Interviewer: The starting design is a nanobody against the PUA domain of the probable tRNA pseudouridine synthase B from Picrophilus torridus.

Target: YPKVIVKETALKNIAHGSDIYPAGIHAITGSPKKGDVVAVYTEKNELVATGTMMVNADEIYDLKVIDIDNVLI

Nanobody: DVQLVESGGGLVQPGGSLRLSCAASGFTSSIIIESWFRQAPGKEREFIGAIDLRDGSIYYADSEKGRFTISRDNSKNTLYLQMNSLRPEDTAVYYCAALVRDPGNPDIYIFYWGQGTLVTVSS

Folding the sequences together gives this model.
Amino acid sequence: YPKVIVKETALKNIAHGSDIYPAGIHAITGSPKKGDVVAVYTEKNELVATGTMMVNADEIYDLKVIDIDNVLI
Amino acid sequence: DVQLVESGGGLVQPGGSLRLSCAASGFTSSIIIESWFRQAPGKEREFIGAIDLRDGSIYYADSEKGRFTISRDNSKNTLYLQMNSLRPEDTAVYYCAALVRDPGNPDIYIFYWGQGTLVTVSS
């Protein structure tokens, strides 16, 4: 799956199943598009969740980026 | 790398105006979206608006209609936020951000943030 690398400050919200907004993102790999399943990682390369892209990776500015599907922590 | 430096913050009276600047340097040709956010004391960071540099489209948060205007000087790689009719609730640290497509790895997108500039609106 494409990877979404989140900031450490977003981990508490992700653990509770909160969706991911642009402020929580550090980087995205694999150029995922809307509807693609993505794997959510920490900056330490630890898998913490899976989710669905709500926007294309090149169109991230003001919307929910990832709808969290499964929390793994 | 991309570096973002905000400026233009300060103290302003209610009803006043300020223009914020965000100067970009480094691999600026790789920036695809630039955005303004703000964070008021005790609140979460809030989206203000963005420009898509590929086509020049400008987007605003629903809550910011009519008072704030985004513009850009492409020759200076500088993003602006014109803020009019300022109110005390606009007091916040204002941040710019850039979405960059990594030129070495075109499948990678990276978000860069500036350090912020403080705007205080007080009577």

How does it sit?

Designer: None of these binders has been made or assayed; structures and outcomes alike are predictions. Numbering is sequential along each chain, not by an antibody scheme.

The binder's CDR3 pairs its backbone with target H26, I28 and G30. Binder I33, F47, A50 and Y59 gather around target Y61, while R54 in CDR2 forms a salt bridge with target D58.

Interviewer: What does the binder swap I58→T do in CDR2?

Designer: I58 has no lasting contact with the target, and predicted binding is about the same. Threonine makes none either, which probably explains it. The starting design remains the current lead.

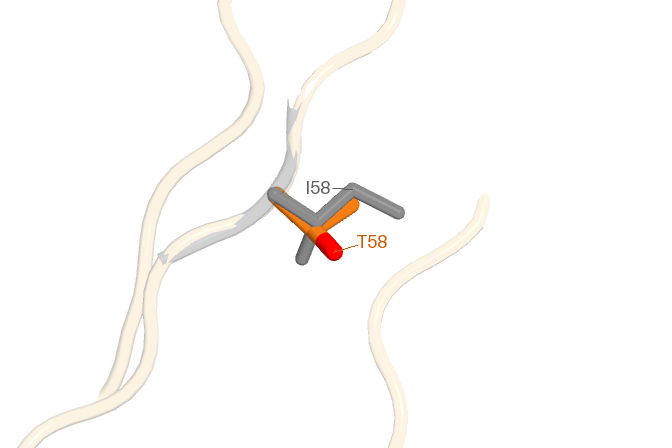
I58→T, with no target residue near enough to draw; close-ups show old side chains in gray, new ones in orange and target residues in blue. Throughout, dashed lines are the polar contacts of just the one model drawn; the text follows the consensus of the predictions, so the two can differ.

Interviewer: And L99→Y in CDR3?

Designer: The leucine rests against target D58. The swap is predicted to strengthen binding, and this variant becomes the current lead. Tyrosine lies against target A57 and I60 and hydrogen-bonds to the A57 backbone, so it likely suits a spot offering both a nonpolar surface and a polar partner. Elsewhere, binder F37, D52 and W113 pick up target A23, Y61 and K7, respectively.

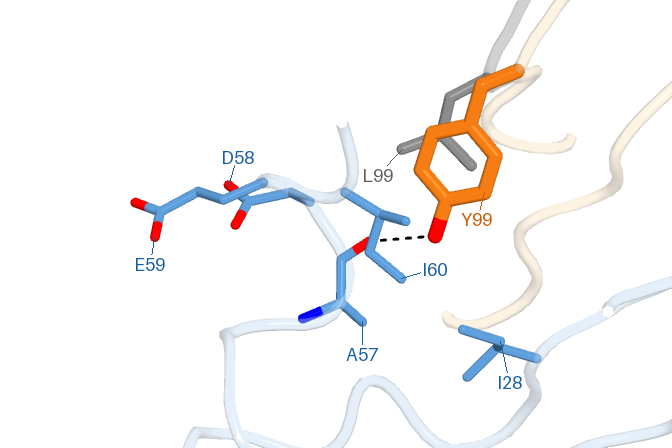
L99→Y beside target A57, D58 and I60.

Interviewer: What about I32→Y in CDR1?

Designer: I32 only grazes target D58. With tyrosine, the modelled interaction gets much weaker. The ring also just grazes D58, and although binder F111 gains target P22, R54 loses its salt bridge, D52 its contact with target Y61, and D107 a hydrogen bond to target S31. The extra bulk may unsettle the neighbouring loops.

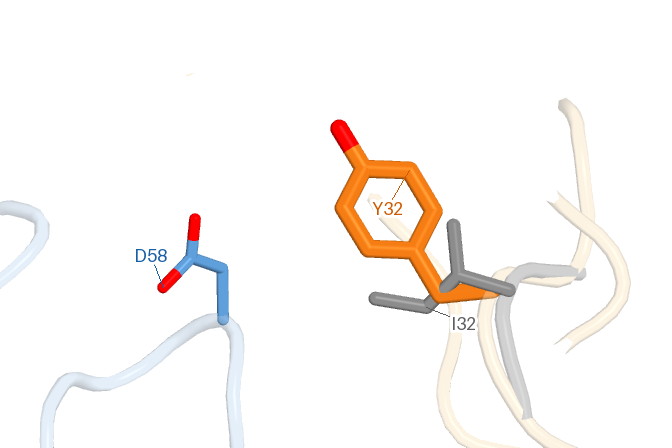
I32→Y beside target D58.

Interviewer: How does D107→G fare?

Designer: This CDR3 aspartate pairs its backbone with target G30 and S31, leans on G30, and hydrogen-bonds to S31 through its side chain. The variant is predicted to bind more weakly. Glycine keeps only the backbone bonds, and binder F37 loses target A23. The missing side-chain bond and a floppier loop could both contribute.

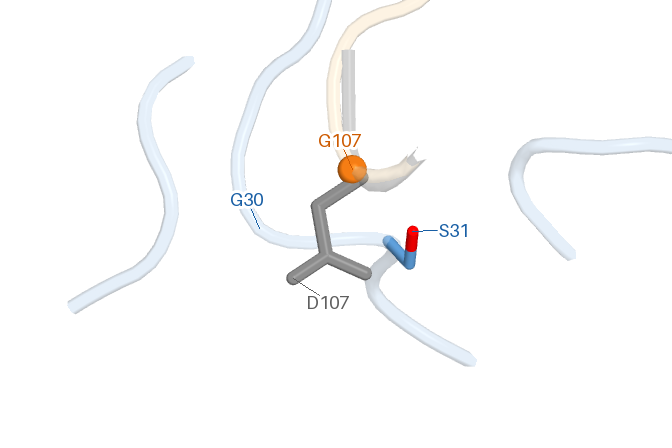
D107→G with target G30 and S31.

Interviewer: And its neighbour, with I108→T?

Designer: I108 sits against target T29. Threonine is predicted to strengthen binding, so it joins Y99 in the current lead. It still touches T29, and binder D107 now nestles against target S31. A smaller, more polar residue may suit this polar neighbour while keeping the branching that favors an extended backbone.

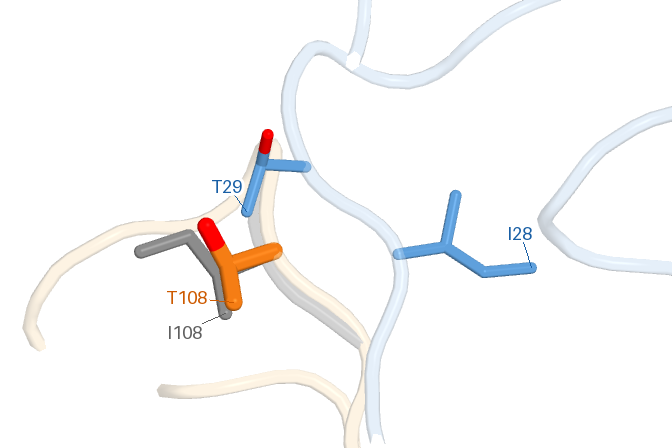
I108→T with target I28 and T29.

Interviewer: What happens with I32→V?

Designer: The isoleucine lightly brushes target D58, and shortening it is predicted to weaken binding. Valine has no persistent target contact, and binder Y109 loses target S31. Isoleucine may help support the surrounding loops.

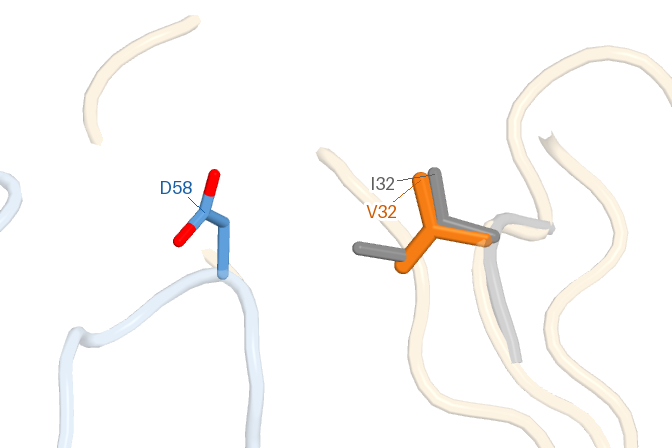
I32→V near target D58.

Interviewer: And Y99→I?

Designer: Y99 touches target A57 and I60 and bonds to the A57 backbone. The modelled interaction gets weaker. Isoleucine keeps only I60, and binder W113 loses target K7, though F111 gains packing against target H26 and I28. Nonpolar contact alone apparently cannot replace tyrosine's reach and hydroxyl.

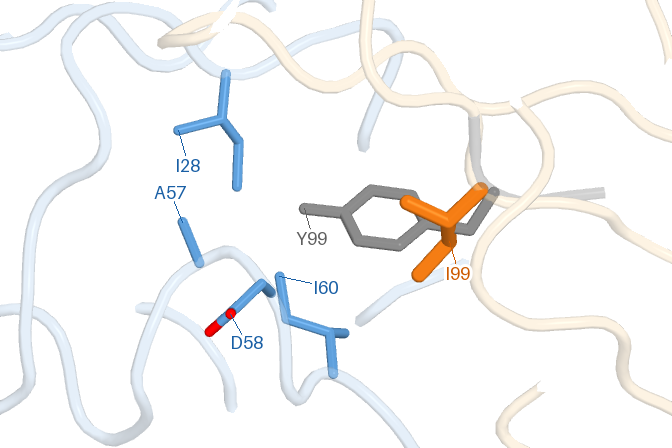
Y99→I among target I28, A57, D58 and I60.

Interviewer: What does I32→N do?

Designer: It replaces that same glancing contact with target D58, and the variant is predicted to bind far more weakly. Asparagine holds no steady contact, binder R54 loses its salt bridge, and Y109 loses target S31. With larger, smaller and polar replacements all doing worse, I infer that isoleucine's shape and greasiness help position its neighbours.

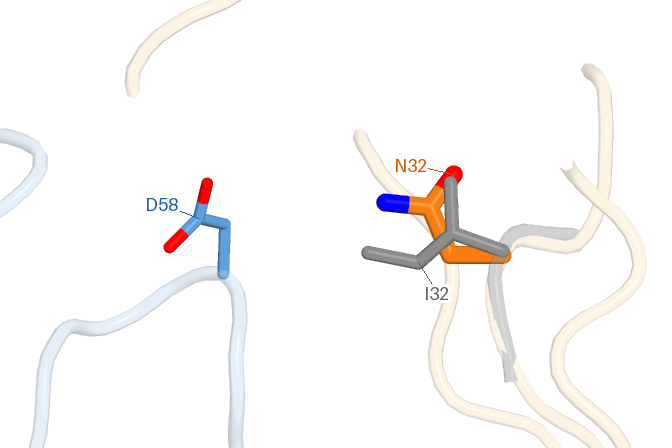
I32→N near target D58.

Interviewer: How about I33→V, also in CDR1?

Designer: I33 lies against target Y61. Predicted binding hardly moves, and the current lead stands. Valine still reaches Y61, so the extra carbon seems dispensable.

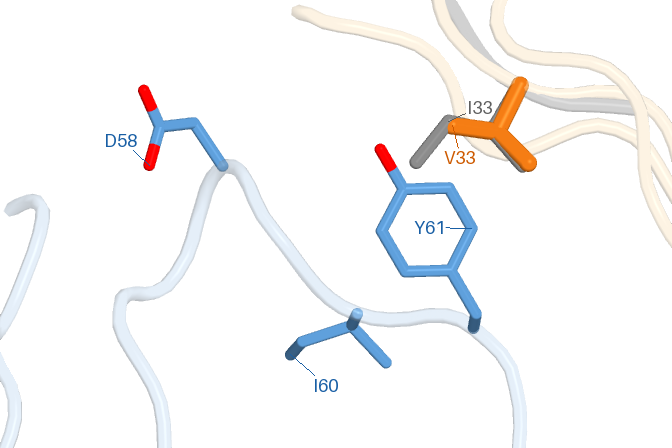
I33→V with target D58, I60 and Y61.

Interviewer: And A50→Y in CDR2?

Designer: The alanine just reaches target Y61. The swap is predicted to weaken binding. The new ring does settle against Y61, but binder F47 and Y59 both lose it, which suggests that one bulky residue crowds out existing partners.

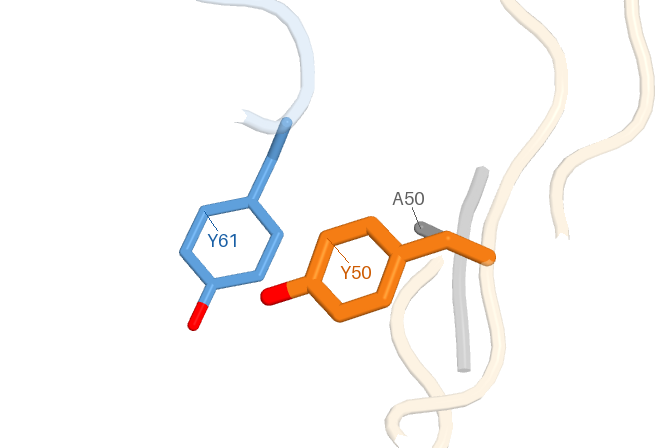
A50→Y beside target Y61.

Interviewer: What about Y109→S in CDR3?

Designer: Y109 pairs its backbone with target I28 and spreads across S31, A57 and D58. The modelled interaction gets much weaker. No reliable binding arrangement emerges, so I cannot describe serine's contacts. Losing the broad ring plausibly removes an anchor.

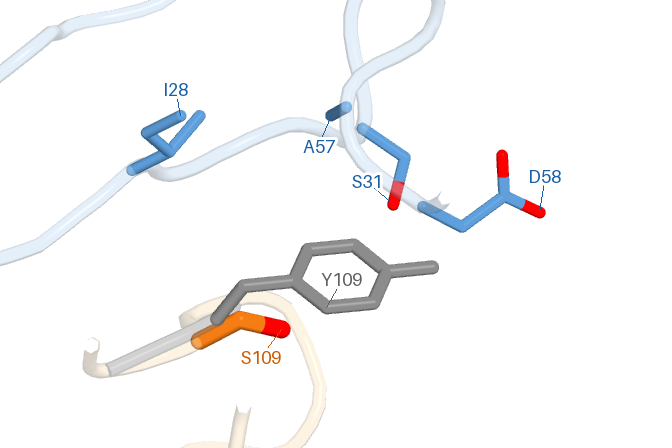
Y109→S with target I28, S31, A57 and D58.

Interviewer: And Y59→Q in CDR2?

Designer: Binder Y59 leans on target Y61. Predicted binding is essentially unchanged. Glutamine keeps the contact, so an aromatic ring seems unnecessary here. The current lead retains tyrosine.

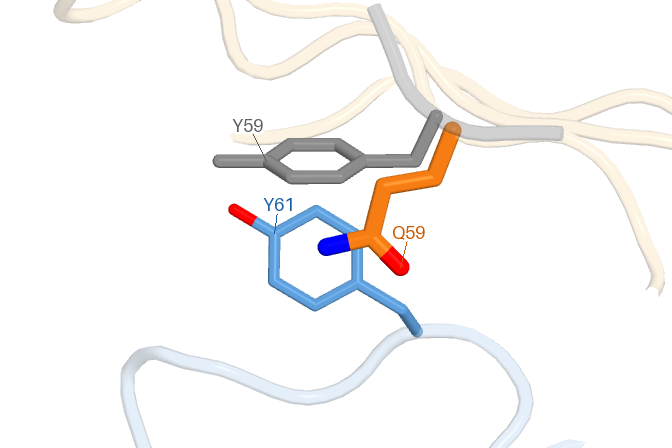
Y59→Q beside target Y61.

Interviewer: What about a larger ring, Y59→W?

Designer: Starting from the same contact with target Y61, the modelled interaction again stays about level, and the swap is not kept. Tryptophan touches Y61 too, suggesting room for varied side chains.

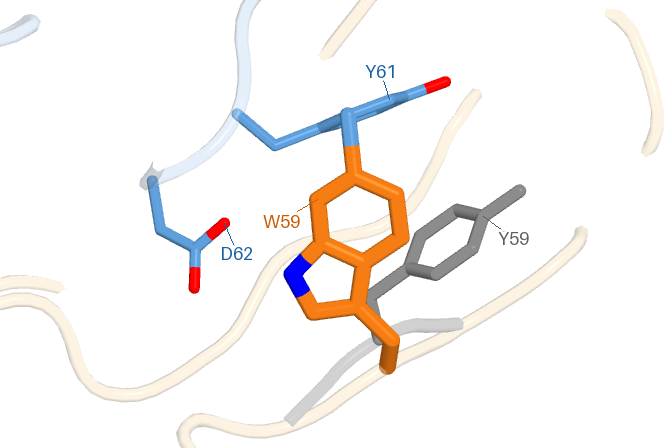
Y59→W beside target Y61.

Interviewer: How does F111→L do in CDR3?

Designer: F111 rests on target I25 and I60 and pairs its backbone with H26. This variant is predicted to bind more weakly. Leucine keeps the backbone pairing but touches target P22 instead, and binder D107 loses its packing against target S31. It seems to give up the ring's contacts without an adequate substitute.

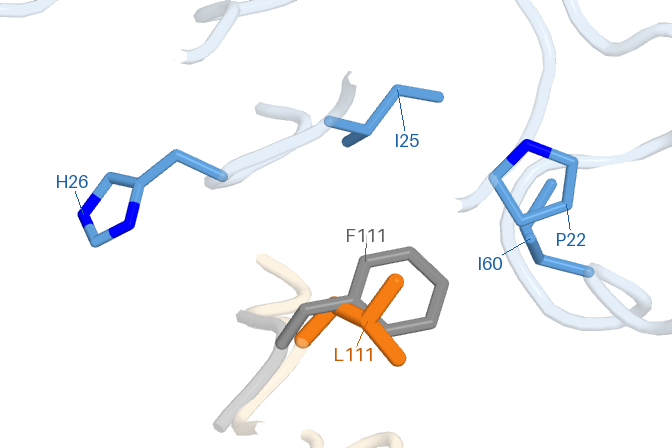
F111→L among target P22, I25, H26 and I60.

Interviewer: And F111→Q?

Designer: Again the ring on target I25 and I60 goes. The variant is predicted to bind more tightly and becomes the current lead, carrying Y99 and T108 along. Glutamine keeps the H26 pairing and adds hydrogen bonds to the backbone of target P22 and I25. Its amide probably satisfies polar groups that neither phenylalanine's nor leucine's side chain can. That apparently outweighs binder W113 losing target K7, and binder D62 approaching the target's like-charged D62.

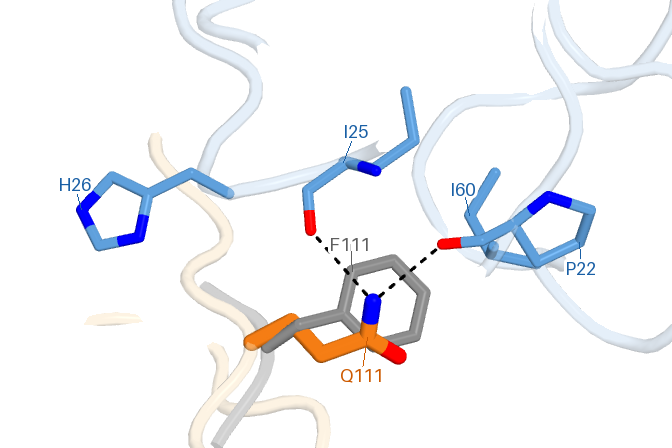
F111→Q among target P22, I25, H26 and I60.

Interviewer: What does Y109→W do?

Designer: The tyrosine covers target S31, A57 and D58, with its backbone bonded to I28. Tryptophan is predicted to weaken binding greatly. It keeps all those contacts, and the two D62 residues are no longer close, so the contacts do not explain the result.

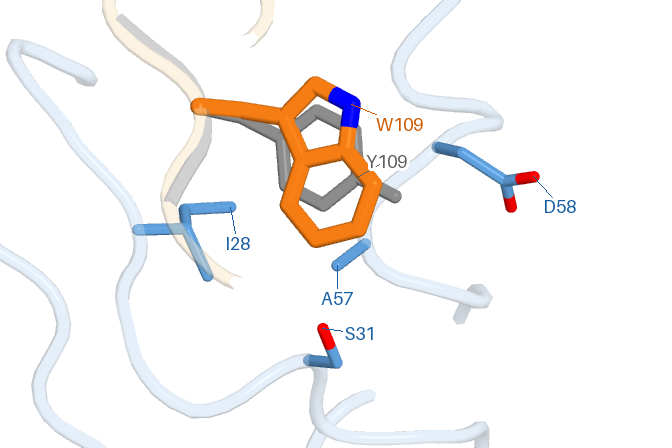
Y109→W with target I28, S31, A57 and D58.

Interviewer: And Y99→L, restoring the starting residue?

Designer: Y99 still touches target A57 and I60 and bonds to the A57 backbone. The modelled interaction gets far weaker. Leucine returns to target D58, and binder Q111 loses its bond to target I25, although the D62 pair separates. Tyrosine may therefore also help hold Q111 in place.

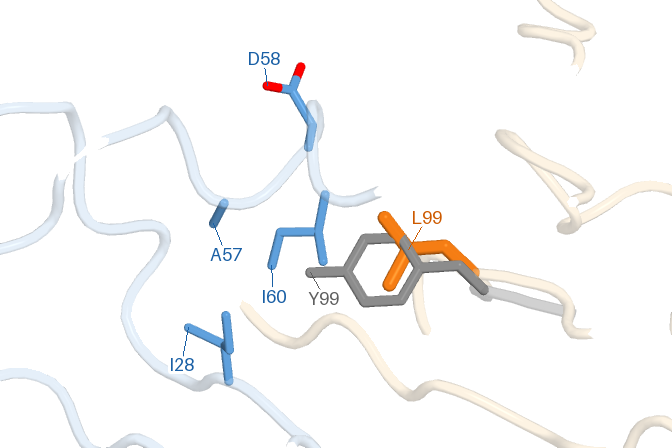
Y99→L among target I28, A57, D58 and I60.

Interviewer: How does I33→V behave in the current lead?

Designer: Here I33 touches target E59 as well as Y61. Predicted binding is much the same, so isoleucine stays. Valine keeps only Y61, implying that the E59 contact adds little.

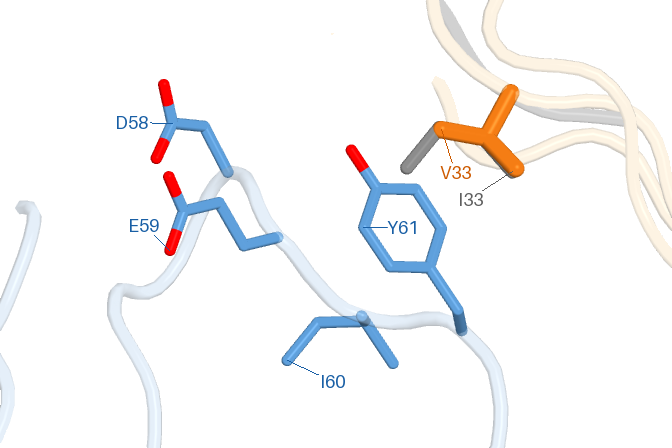
I33→V with target D58, E59, I60 and Y61.

Interviewer: Which design comes out best overall?

Designer: The one with L99→Y + I108→T + F111→Q. It is predicted to bind far more tightly than the start, and its interface is modelled with confidence.

Final design: DVQLVESGGGLVQPGGSLRLSCAASGFTSSIIIESWFRQAPGKEREFIGAIDLRDGSIYYADSEKGRFTISRDNSKNTLYLQMNSLRPEDTAVYYCAAYVRDPGNPDTYIQYWGQGTLVTVSS

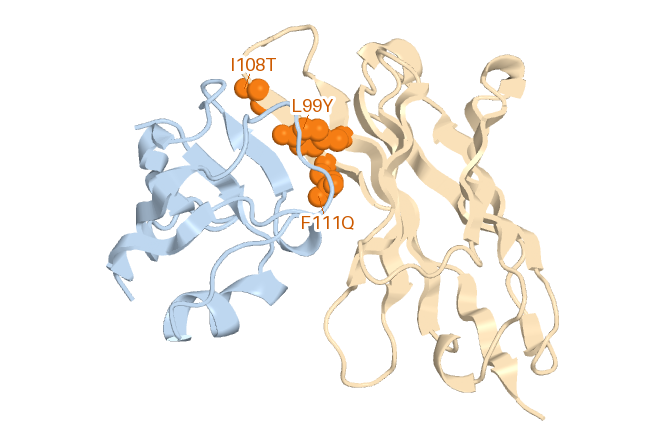
The whole final complex, with the target in pale blue, the binder in pale orange and the side chains of L99→Y + I108→T + F111→Q as orange spheres.

Interviewer: So what does this target want from a binder?

Designer: The predictions favor a CDR3 that pairs with the target's backbone between H26 and S31 and adds side-chain hydrogen bonds: tyrosine at binder position 99 to target A57, aspartate at 107 to target S31, and glutamine at 111 to target P22 and I25. They also favor threonine at 108 and tyrosine at 109. Outside CDR3, they favor keeping binder I32, the R54 salt bridge to target D58, and the cluster around target Y61, where binder positions 33 and 59 tolerate some change.

They disfavor a bulky ring at binder position 50, glycine at 107, leucine or isoleucine at 99, leucine at 111, and every replacement tried for I32 or Y109, whether larger or smaller.